# Mutating a minibinder against a Pyrodictium kinase

The surface covered by the binder consisted mainly of two helical stretches, one from near each end of the target chain, with a little neighbouring loop and strand. It belonged to GTP-dependent dephospho-CoA kinase from Pyrodictium sp., and the sequence used may represent just one domain. The binder was a helical protein of 75 residues.

Target sequence: MRCVFAENCTLILPSWLRRRLREPFLGSTVYPDLPYQLLALQDHVTVGDIVTNVAWRMGLRPRIAVYDCRSARREVACPKPPEDYRVYRVANPASTLTYRAMKLIDELVSRVLVFRDEFAAVVVDGEEDLIALYLAAKLPSHTLLVYGQPMLGVVVVDVDESVREAALTLLSCFELYCEC

Starting binder sequence: MKTPKTIEDKIEFVIELAEEEGQEKKVKQYKKILKKYQESGSIDVLKKLARKAQKEGNDSMYIFIKYLLEFHDKN

Predicted complex (target, then binder):
Amino acid sequence: MRCVFAENCTLILPSWLRRRLREPFLGSTVYPDLPYQLLALQDHVTVGDIVTNVAWRMGLRPRIAVYDCRSARREVACPKPPEDYRVYRVANPASTLTYRAMKLIDELVSRVLVFRDEFAAVVVDGEEDLIALYLAAKLPSHTLLVYGQPMLGVVVVDVDESVREAALTLLSCFELYCEC
Amino acid sequence: MKTPKTIEDKIEFVIELAEEEGQEKKVKQYKKILKKYQESGSIDVLKKLARKAQKEGNDSMYIFIKYLLEFHDKN
């Protein structure tokens, strides 16, 4: 009957937006491979196992790396963060943005991108793709958001106010589920 | 598609999304919000529409209108 909205609430991707979210984000650039030279010069955040693994193998240091450990269930190793990364774990079921995931990202953007206190790895139990959209809404300007798009390549978004406003407007179309 | 920098831009952005995805009911709802906002020129109409959406249990519309109100307060 009475709901505790803030801590019980989850954003749910409505089915009518699924097709749009399979397209590269507006104003992004798609590369065939991870663009090392670009990423070496700018703060960046990776979302996904493949782009994160490639970035770390190349000696890049994403300020925040978000990935799932899905491969451990198939005897394929999870991405291994460098020792100076602080590791966080959060549940984020398919087609959702949970309150806890959104809160963790808000805190990490502050600690990692604003105060620069740490490098962070976020291991997602579930799916991480909508966390990329949330990061597009929250990252400070001049941060590169990097994720893989199946069949297309590596998508790079140079975050600015326009990117944040578009991402926030898309998120405002999500459904809200709050447990009572 | 233009960057949604104003309240009108944001409503037009979601209208275009809903049209592209064949969401006729949502298109009608968003167009009604746009029309009422344009006719009044006032944020107060959005406050009324948010209360109506909340009373009707239209949670997705409530969230959208609250987002517009928060954007207005920030800017």
């Amino acid at each position: 009957m009475r709901c505790v909205f803030a801590e019980n609430c989850t954003l749910i991707l409505p089915s009518w937006l699924r097709r749009r979210l399979r397209e590269p984000f507006l104003g992004s650039t798609v590369y065939p491979d991870l663009p090392y030279q670009l990423l070496a010069l700018q703060d960046h955040v990776t979302v996904g196992d493949i782009v994160t693994n490639v970035a770390w193998r190349m000696g890049l240091r994403p300020r925040i790396a978000v990935y799932d450990c899905r491969s451990a269930r198939r005897e394929v190793a999870c991405p291994k963060p460098p020792e100076d990364y602080r590791v966080y774990r959060v549940a984020n079921p398919a087609s959702t943005l949970t309150y806890r995931a959104m809160k963790l990202i808000d805190e990490l953007v502050s600690r990692v991108l604003v105060f620069r206190d740490e490098f962070a790895a976020v291991v997602v139990d579930g799916e991480e793709d909508l966390i990329a959209l949330y990061l597009a809404a929250k990252l400070p300007s001049h941060t590169l958001l990097v994720y893989g798009q199946p069949m297309l390549g590596v998508v790079v978004v140079d975050v600015d106010e326009s990117v944040r406003e578009a991402a926030l407007t898309l998120l405002s179309c999500f459904e809200l589920y709050c447990e009572c | 598609m233009k960057t949604p920098k104003t309240i009108e831009d944001k409503i037009e952005f979601v209208i275009e999304l809903a049209e592209e995805e064949g969401q006729e009911k949502k298109v009608k709802q968003y167009k009604k919000i746009l029309k009422k906002y344009q006719e009044s020129g006032s944020i107060d109409v959005l406050k009324k529409l948010a209360r109506k959406a909340q009373k009707e249990g239209n949670d997705s519309m409530y969230i959208f209108i609250k987002y517009l109100l928060e954007f207005h307060d920030k800017n």

Every structure and binding outcome here came from computation, not experiment. A script chose the mutations, all in the binder. Each mutant was built from and compared with the best design up to that point, called the parent.

## 1. T3→I/L17→S/D59→G

In the starting binder, T3 rested on the target's S162, while L17, in helix 1, nestled among the target's W16, L17, R20 and L170. D59, in helix 4, had no lasting contact.

The predicted effect was strongly negative, and the parent was kept. No reliable bound arrangement emerged. Small, polar serine probably left a largely hydrophobic patch uncovered, though glycine could also have loosened helix 4.

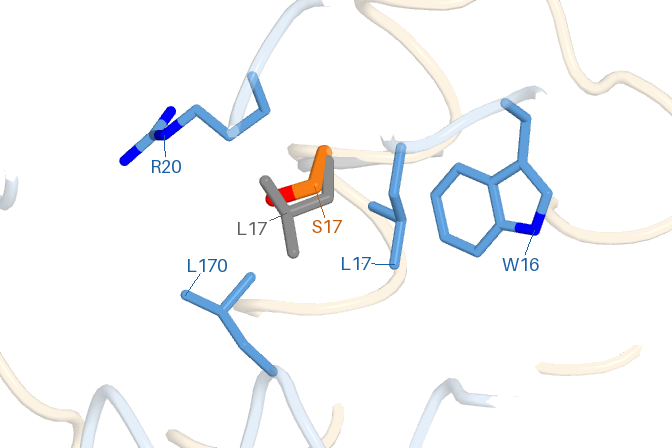
Binder L17→S overlaid on the parent's pose near target W16, L17, R20 and L170, with the old side chain gray, the new one orange and target residues blue. The close-ups each come from a single predicted structure, whose polar contacts are dashed; the text follows the consensus of the predictions, so the two can differ.

## 2. Q23→E/K47→R

The binder's loop residue Q23 lay against the target's W16, whereas K47, in helix 3, made no steady contact.

Predicted affinity was essentially unchanged, so neither mutation was retained. E23 still leaned on the tryptophan, and R47 found no partner. Glutamate and glutamine have nearly the same shape, which apparently mattered more here than charge.

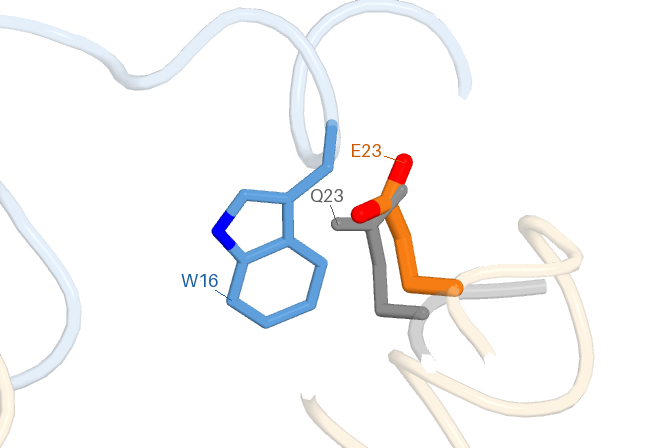
Binder Q23→E beside target W16.

## 3. P4→L/F13→Y/F64→S

Binder P4 sat on the target's A166, F13 covered the target's T169 and L170, and F64 only grazed the target's S172.

This mutant was a far poorer predicted binder and was dropped. Its placement was too uncertain to assign contacts. Losing proline's rigidity, pushing a hydroxyl into a nonpolar contact, or removing a ring that may have supported the binder's core could each have contributed.

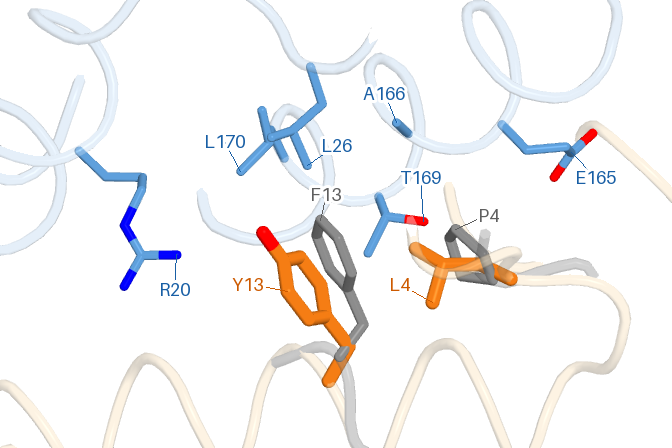
Binder F13→Y and P4→L, with target L26, A166, T169 and L170 among the surrounding residues.

## 4. D44→E/D59→Q

Neither of these binder aspartates, in helices 3 and 4 respectively, held a steady contact with the target.

The modelled interface improved, and this mutant became the parent. Q59 packed against the target's L176 and hydrogen-bonded to its backbone, while E44 stayed uninvolved. The glutamine was the likelier cause, since it reaches farther than aspartate and its amide can donate a hydrogen bond, but it was not tested alone.

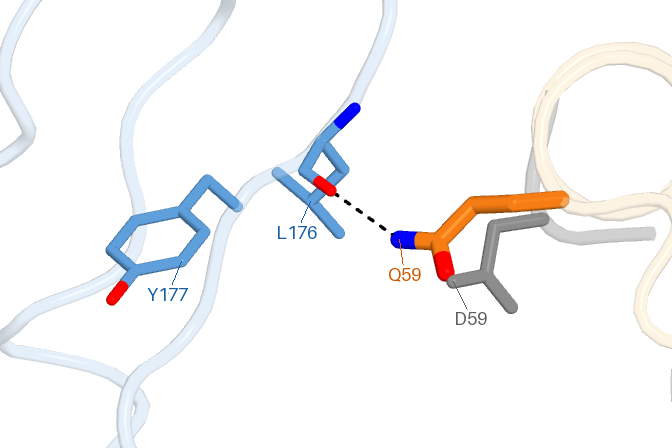
Binder D59→Q next to target L176 and Y177.

## 5. L17→F/E20→R/Y67→A

Binder L17 occupied the patch around the target's W16, and E20 formed a salt bridge with the target's R20. Y67, in helix 4, lay across the target's L168, T169 and S172, hydrogen-bonding to the threonine.

Predicted affinity fell sharply, no dependable pose was found, and the parent stayed. There were three plausible reasons: phenylalanine might have crowded the leucine's site, arginine would have faced a like charge, and alanine removed both a ring and its hydrogen bond.

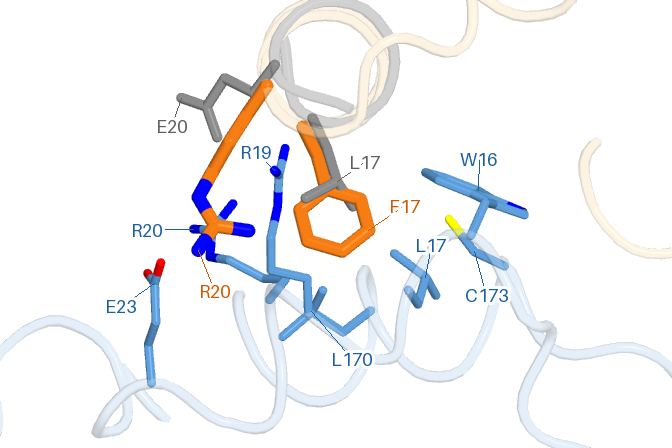
Binder L17→F and E20→R overlaid on the parent's pose, near target W16, L17, R19, R20 and L170.

## 6. K10→F/Y67→W

The binder's K10 paired with the target's E165 through a salt bridge. Y67 again supplied the ring and hydroxyl at the target's T169.

Together these mutations were predicted to impair binding severely, and both were discarded. The binder could not be placed with confidence. Phenylalanine could not have replaced lysine's charge, and tryptophan may have been too bulky against the target helix.

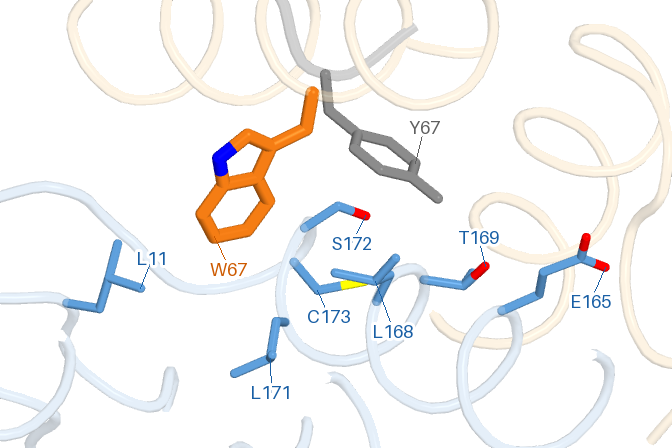
Binder Y67→W, with target E165, L168, T169 and S172 among the residues drawn.

## 7. Q54→E/Y67→H

Binder Q54, in helix 3, had no regular partner, while Y67 still spanned the target's L168, T169 and S172.

The predicted effect was roughly neutral, leaving the parent in place. H67 packed on the same three residues, although without the hydrogen bond, and E54 made no steady contact. A smaller flat ring evidently covered this surface adequately.

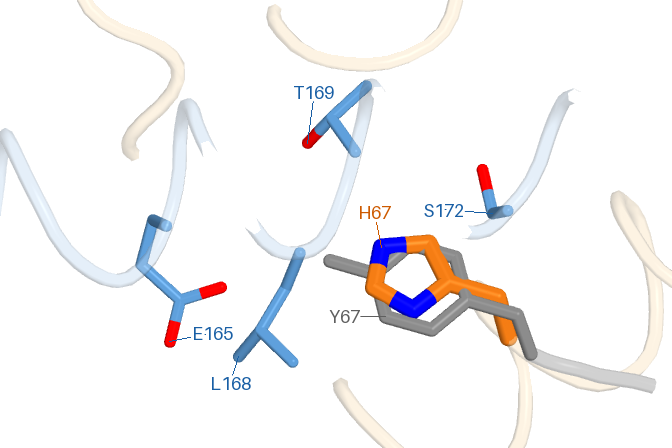
Binder Y67→H facing target E165, L168, T169 and S172.

## 8. K26→L/Y67→H/K74→R

Binder K26, in helix 2, rested on the target's W16, and Y67 held its contacts around the target's T169. K74, late in helix 4, had no stable partner.

The result was a better predicted binder, and all three mutations went forward. Binder L26 packed on the tryptophan, R74 formed a salt bridge with the target's E165, and H67 kept the packing and this time hydrogen-bonded to the target's T169. Binder K10 also gained a hydrogen bond to the backbone of target E165, and I63 gained contact with target S172.

Because histidine had made little difference in mutant 7, the gain more likely came from leucine's nonpolar fit against tryptophan, arginine's longer reach, or both.

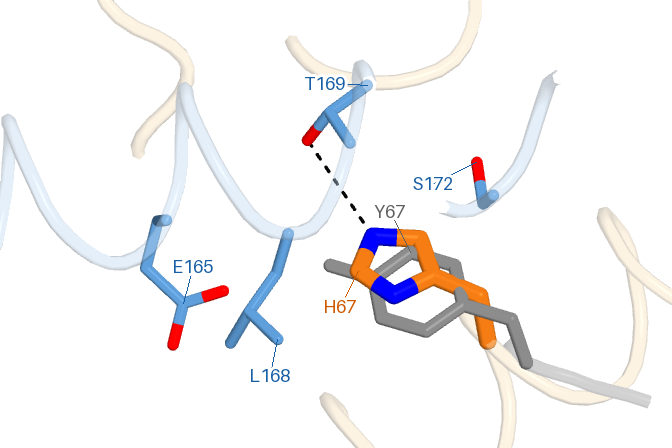
Binder Y67→H in this mutant, beside target E165, L168, T169 and S172.

## 9. Q59→N/N75→D

Binder Q59 gripped the target's L176 through packing and a backbone hydrogen bond. N75, the binder's terminal residue, just brushed the target's E161.

The modelled interface deteriorated, so the parent was retained. N59 scarcely reached the leucine and lost the hydrogen bond, while D75 had no steady contact. Asparagine offers the same amide on a side chain one carbon shorter, suggesting that length mattered. The added negative charge near the target's E161 may also have hurt.

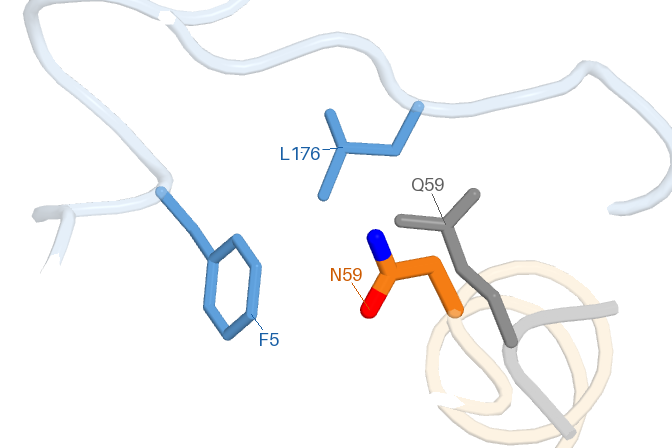
Binder Q59→N near target F5 and L176.

## 10. F13→Y/R74→Q

In this parent, binder F13 touched the target's L26, T169 and L170, and R74 paired with the target's E165.

Predicted affinity fell a long way, and the mutant was set aside. Y13 kept the threonine and L170 contacts but lost the target's L26. Q74 made no lasting contact, and binder H67 lost its hydrogen bond to the target's T169. Removing the salt bridge probably cost something, as might placing a hydroxyl among leucines. Tyrosine at 13 had also appeared in mutant 3, but never alone.

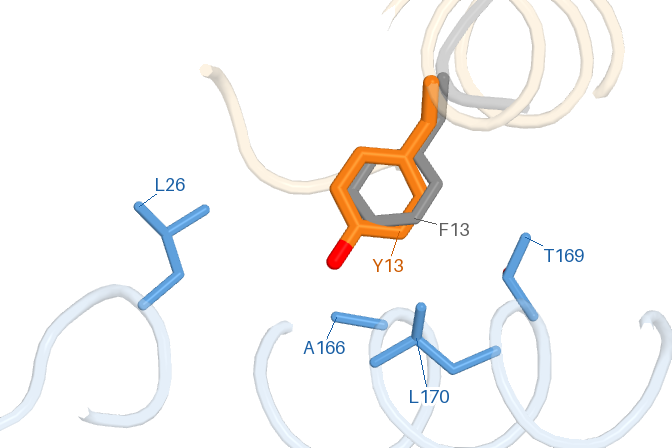
Binder F13→Y among target L26, A166, T169 and L170.

## 11. L17→R/Y30→L/F64→Y

Binder L17 packed against the target's W16, L17 and R20. Binder Y30 and F64 only skimmed the target's C173 and S172, respectively.

The predicted effect was heavily negative, with no trustworthy pose, and the parent remained. Arginine would have brought positive charge into a largely nonpolar patch beside the target's R20. The two aromatics may instead have mattered for the binder's own fold, which their slight target contacts could not reveal.

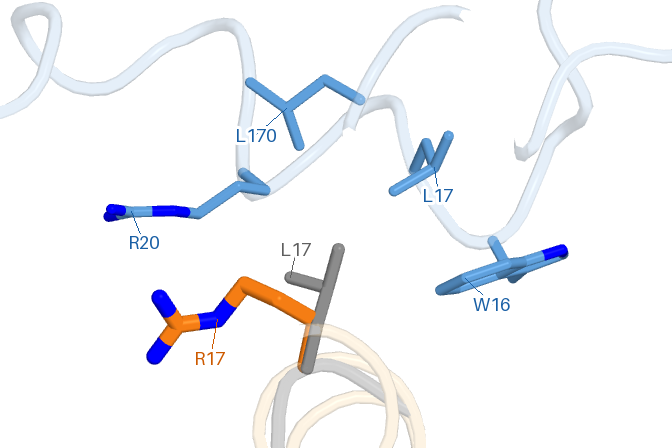
Binder L17→R overlaid on the parent's pose, facing target W16, L17, R20 and L170.

## 12. Y30→R/Q59→V

Binder Y30 lay at the fringe of the target's C173, while Q59 packed on and hydrogen-bonded to the target's L176.

This pair made a much poorer predicted binder and was not kept. The model settled on no convincing complex. Valine is short, lacks an amide and is less suited to helices, so it probably could not do glutamine's job. Replacing the tyrosine with a charged residue may also have disturbed the fold.

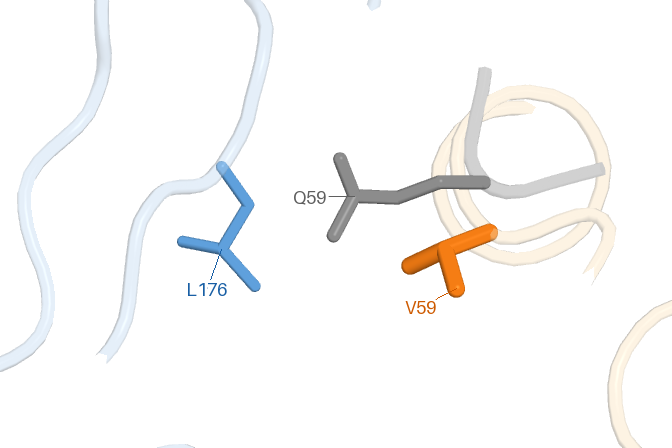
Binder Q59→V overlaid on the parent's pose beside target L176.

## 13. T3→P/K5→L

Both positions lay in the binder's opening loop, where T3 packed on the target's S162 and K5 made only glancing contact with it.

Predicted affinity rose, making this mutant the new parent. P3 preserved the serine contact, L5 packed on the target's E161 and E165, and binder P4 gained contact with that same E165. Leucine probably lay along the glutamates' nonpolar stems, while a second proline may have stiffened the loop. Their separate contributions were unknown.

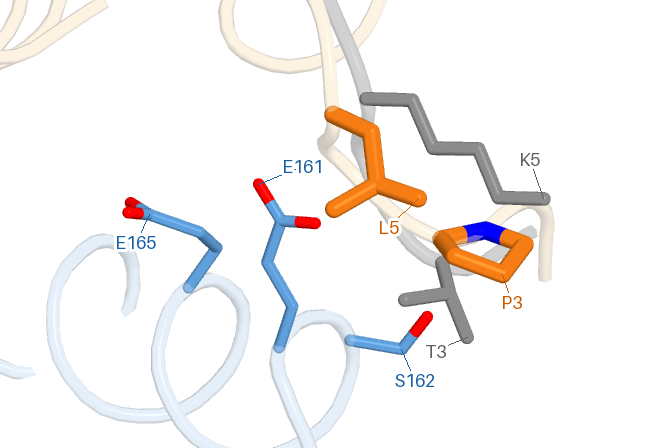
Binder K5→L and T3→P along target E161, S162 and E165.

## 14. I63→M/F64→K

In helix 4, binder I63 bridged the target's S172 and L176, and its neighbour F64 lightly touched the serine.

The modelled interface deteriorated drastically, yielding no credible pose, and both mutations were dropped. Flexible methionine may have fitted less snugly than isoleucine, and lysine may have disrupted the binder's core. Every mutant that altered F64 had fared badly, although each carried other changes too.

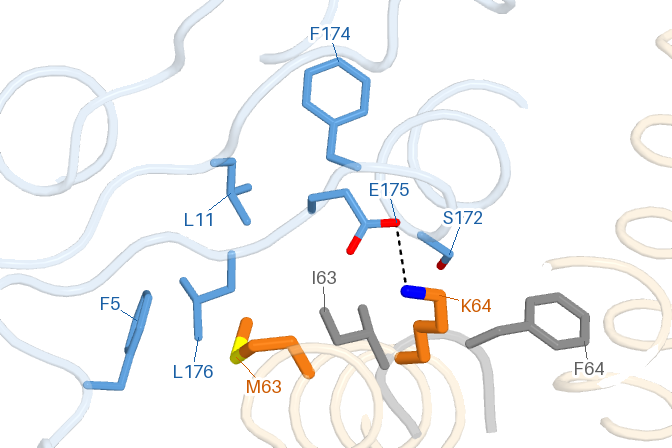
Binder I63→M and F64→K near target S172, F174, E175 and L176.

## 15. M1→E/P4→F/H67→R

Binder M1 brushed the target's R20 and L26, and P4 rested on the target's E165 and A166. H67 covered the target's L168, T169 and S172 and hydrogen-bonded to the threonine.

The combination was predicted to impair binding greatly, so the parent held. E1 had no steady contact, and R67 retained only the serine. F4 added the target's L26, binder P3 gained a backbone hydrogen bond to target S162, and the two chains' L17 residues met. However, binder L5 lost target E165, binder E20 lost its salt bridge, and Q59 stopped packing on target L176. Losses so widely spread suggested that the whole binder had shifted.

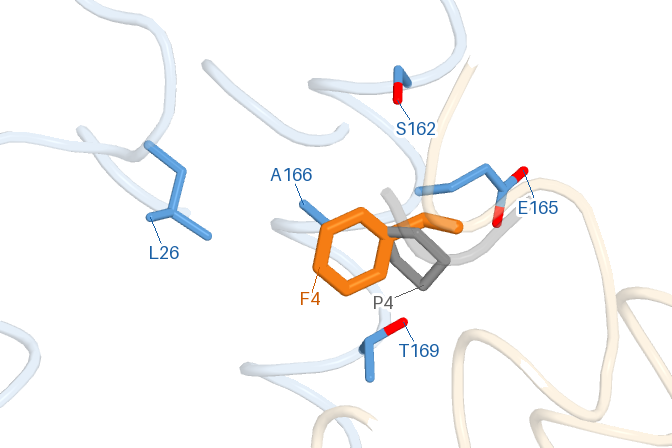
Binder P4→F among target L26, S162, E165, A166 and T169.

## 16. L5→H/R74→M

Binder L5 lay along the target's E161 and E165, and R74 formed a salt bridge with the latter.

The predicted effect was negative, and the parent was kept. H5 packed on the target's E161 and S162 and hydrogen-bonded to the serine, but left E165. M74 had no steady contact. Binder M1 and L17 gained packing on target L26 and L17, respectively, yet H67 lost its hydrogen bond, as in mutant 10. The new contacts apparently could not offset releasing the target's E165 from two sides.

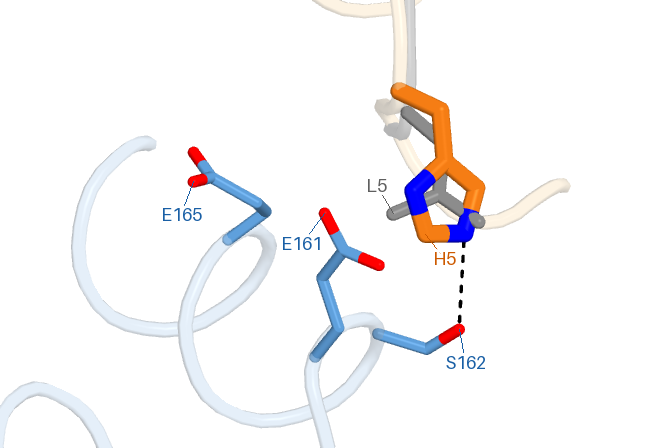
Binder L5→H beside target E161, S162 and E165.

## What the predictions favored

The best design was mutant 13, carrying T3→P/K5→L/K26→L/D44→E/D59→Q/Y67→H/K74→R. It was a far better predicted binder than the start, with a confidently modelled interface.

Final binder sequence: MKPPLTIEDKIEFVIELAEEEGQEKLVKQYKKILKKYQESGSIEVLKKLARKAQKEGNQSMYIFIKHLLEFHDRN

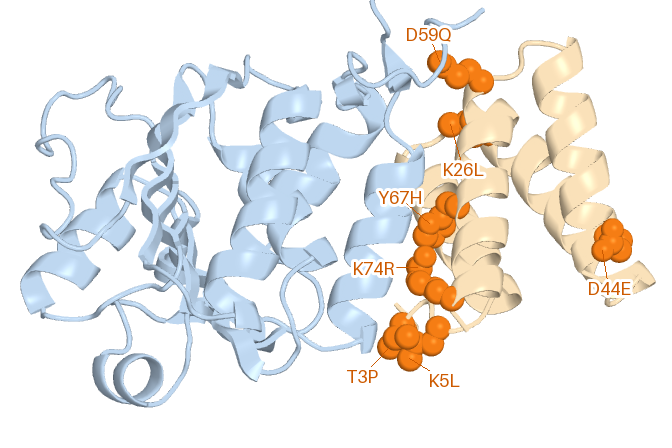
The whole final complex, with the target pale blue, the binder pale orange and side chains that differ from the start shown as orange spheres.

Along the target helix running from E161 to C173, the predictions favored surrounding E165 with positive charge from binder K10 and R74 and nonpolar packing from P4, L5 and F71. Farther along, they favored phenylalanine at binder position 13, valine at 14 and a modest ring with a hydrogen-bonding group, histidine or tyrosine, at 67. At the target's L176, they favored binder I63 together with a glutamine at 59, long enough to reach the backbone.

Around the target's W16, the preferred design had leucines at binder positions 17 and 26, with glutamine or glutamate tolerated at 23. Binder E20 and E21 supplied negative charge for the target's R20 and R19.

The predictions argued against uncharged residues at binder positions 10 and 74, positive charge at 17 or 20, short side chains at 59, and alanine, tryptophan or arginine at 67. They also cautioned against replacing P4, F13, L17, Y30 or F64, even though Y30 and F64 hardly met the target. Because every mutant combined mutations, these preferences remained inferences about individual positions.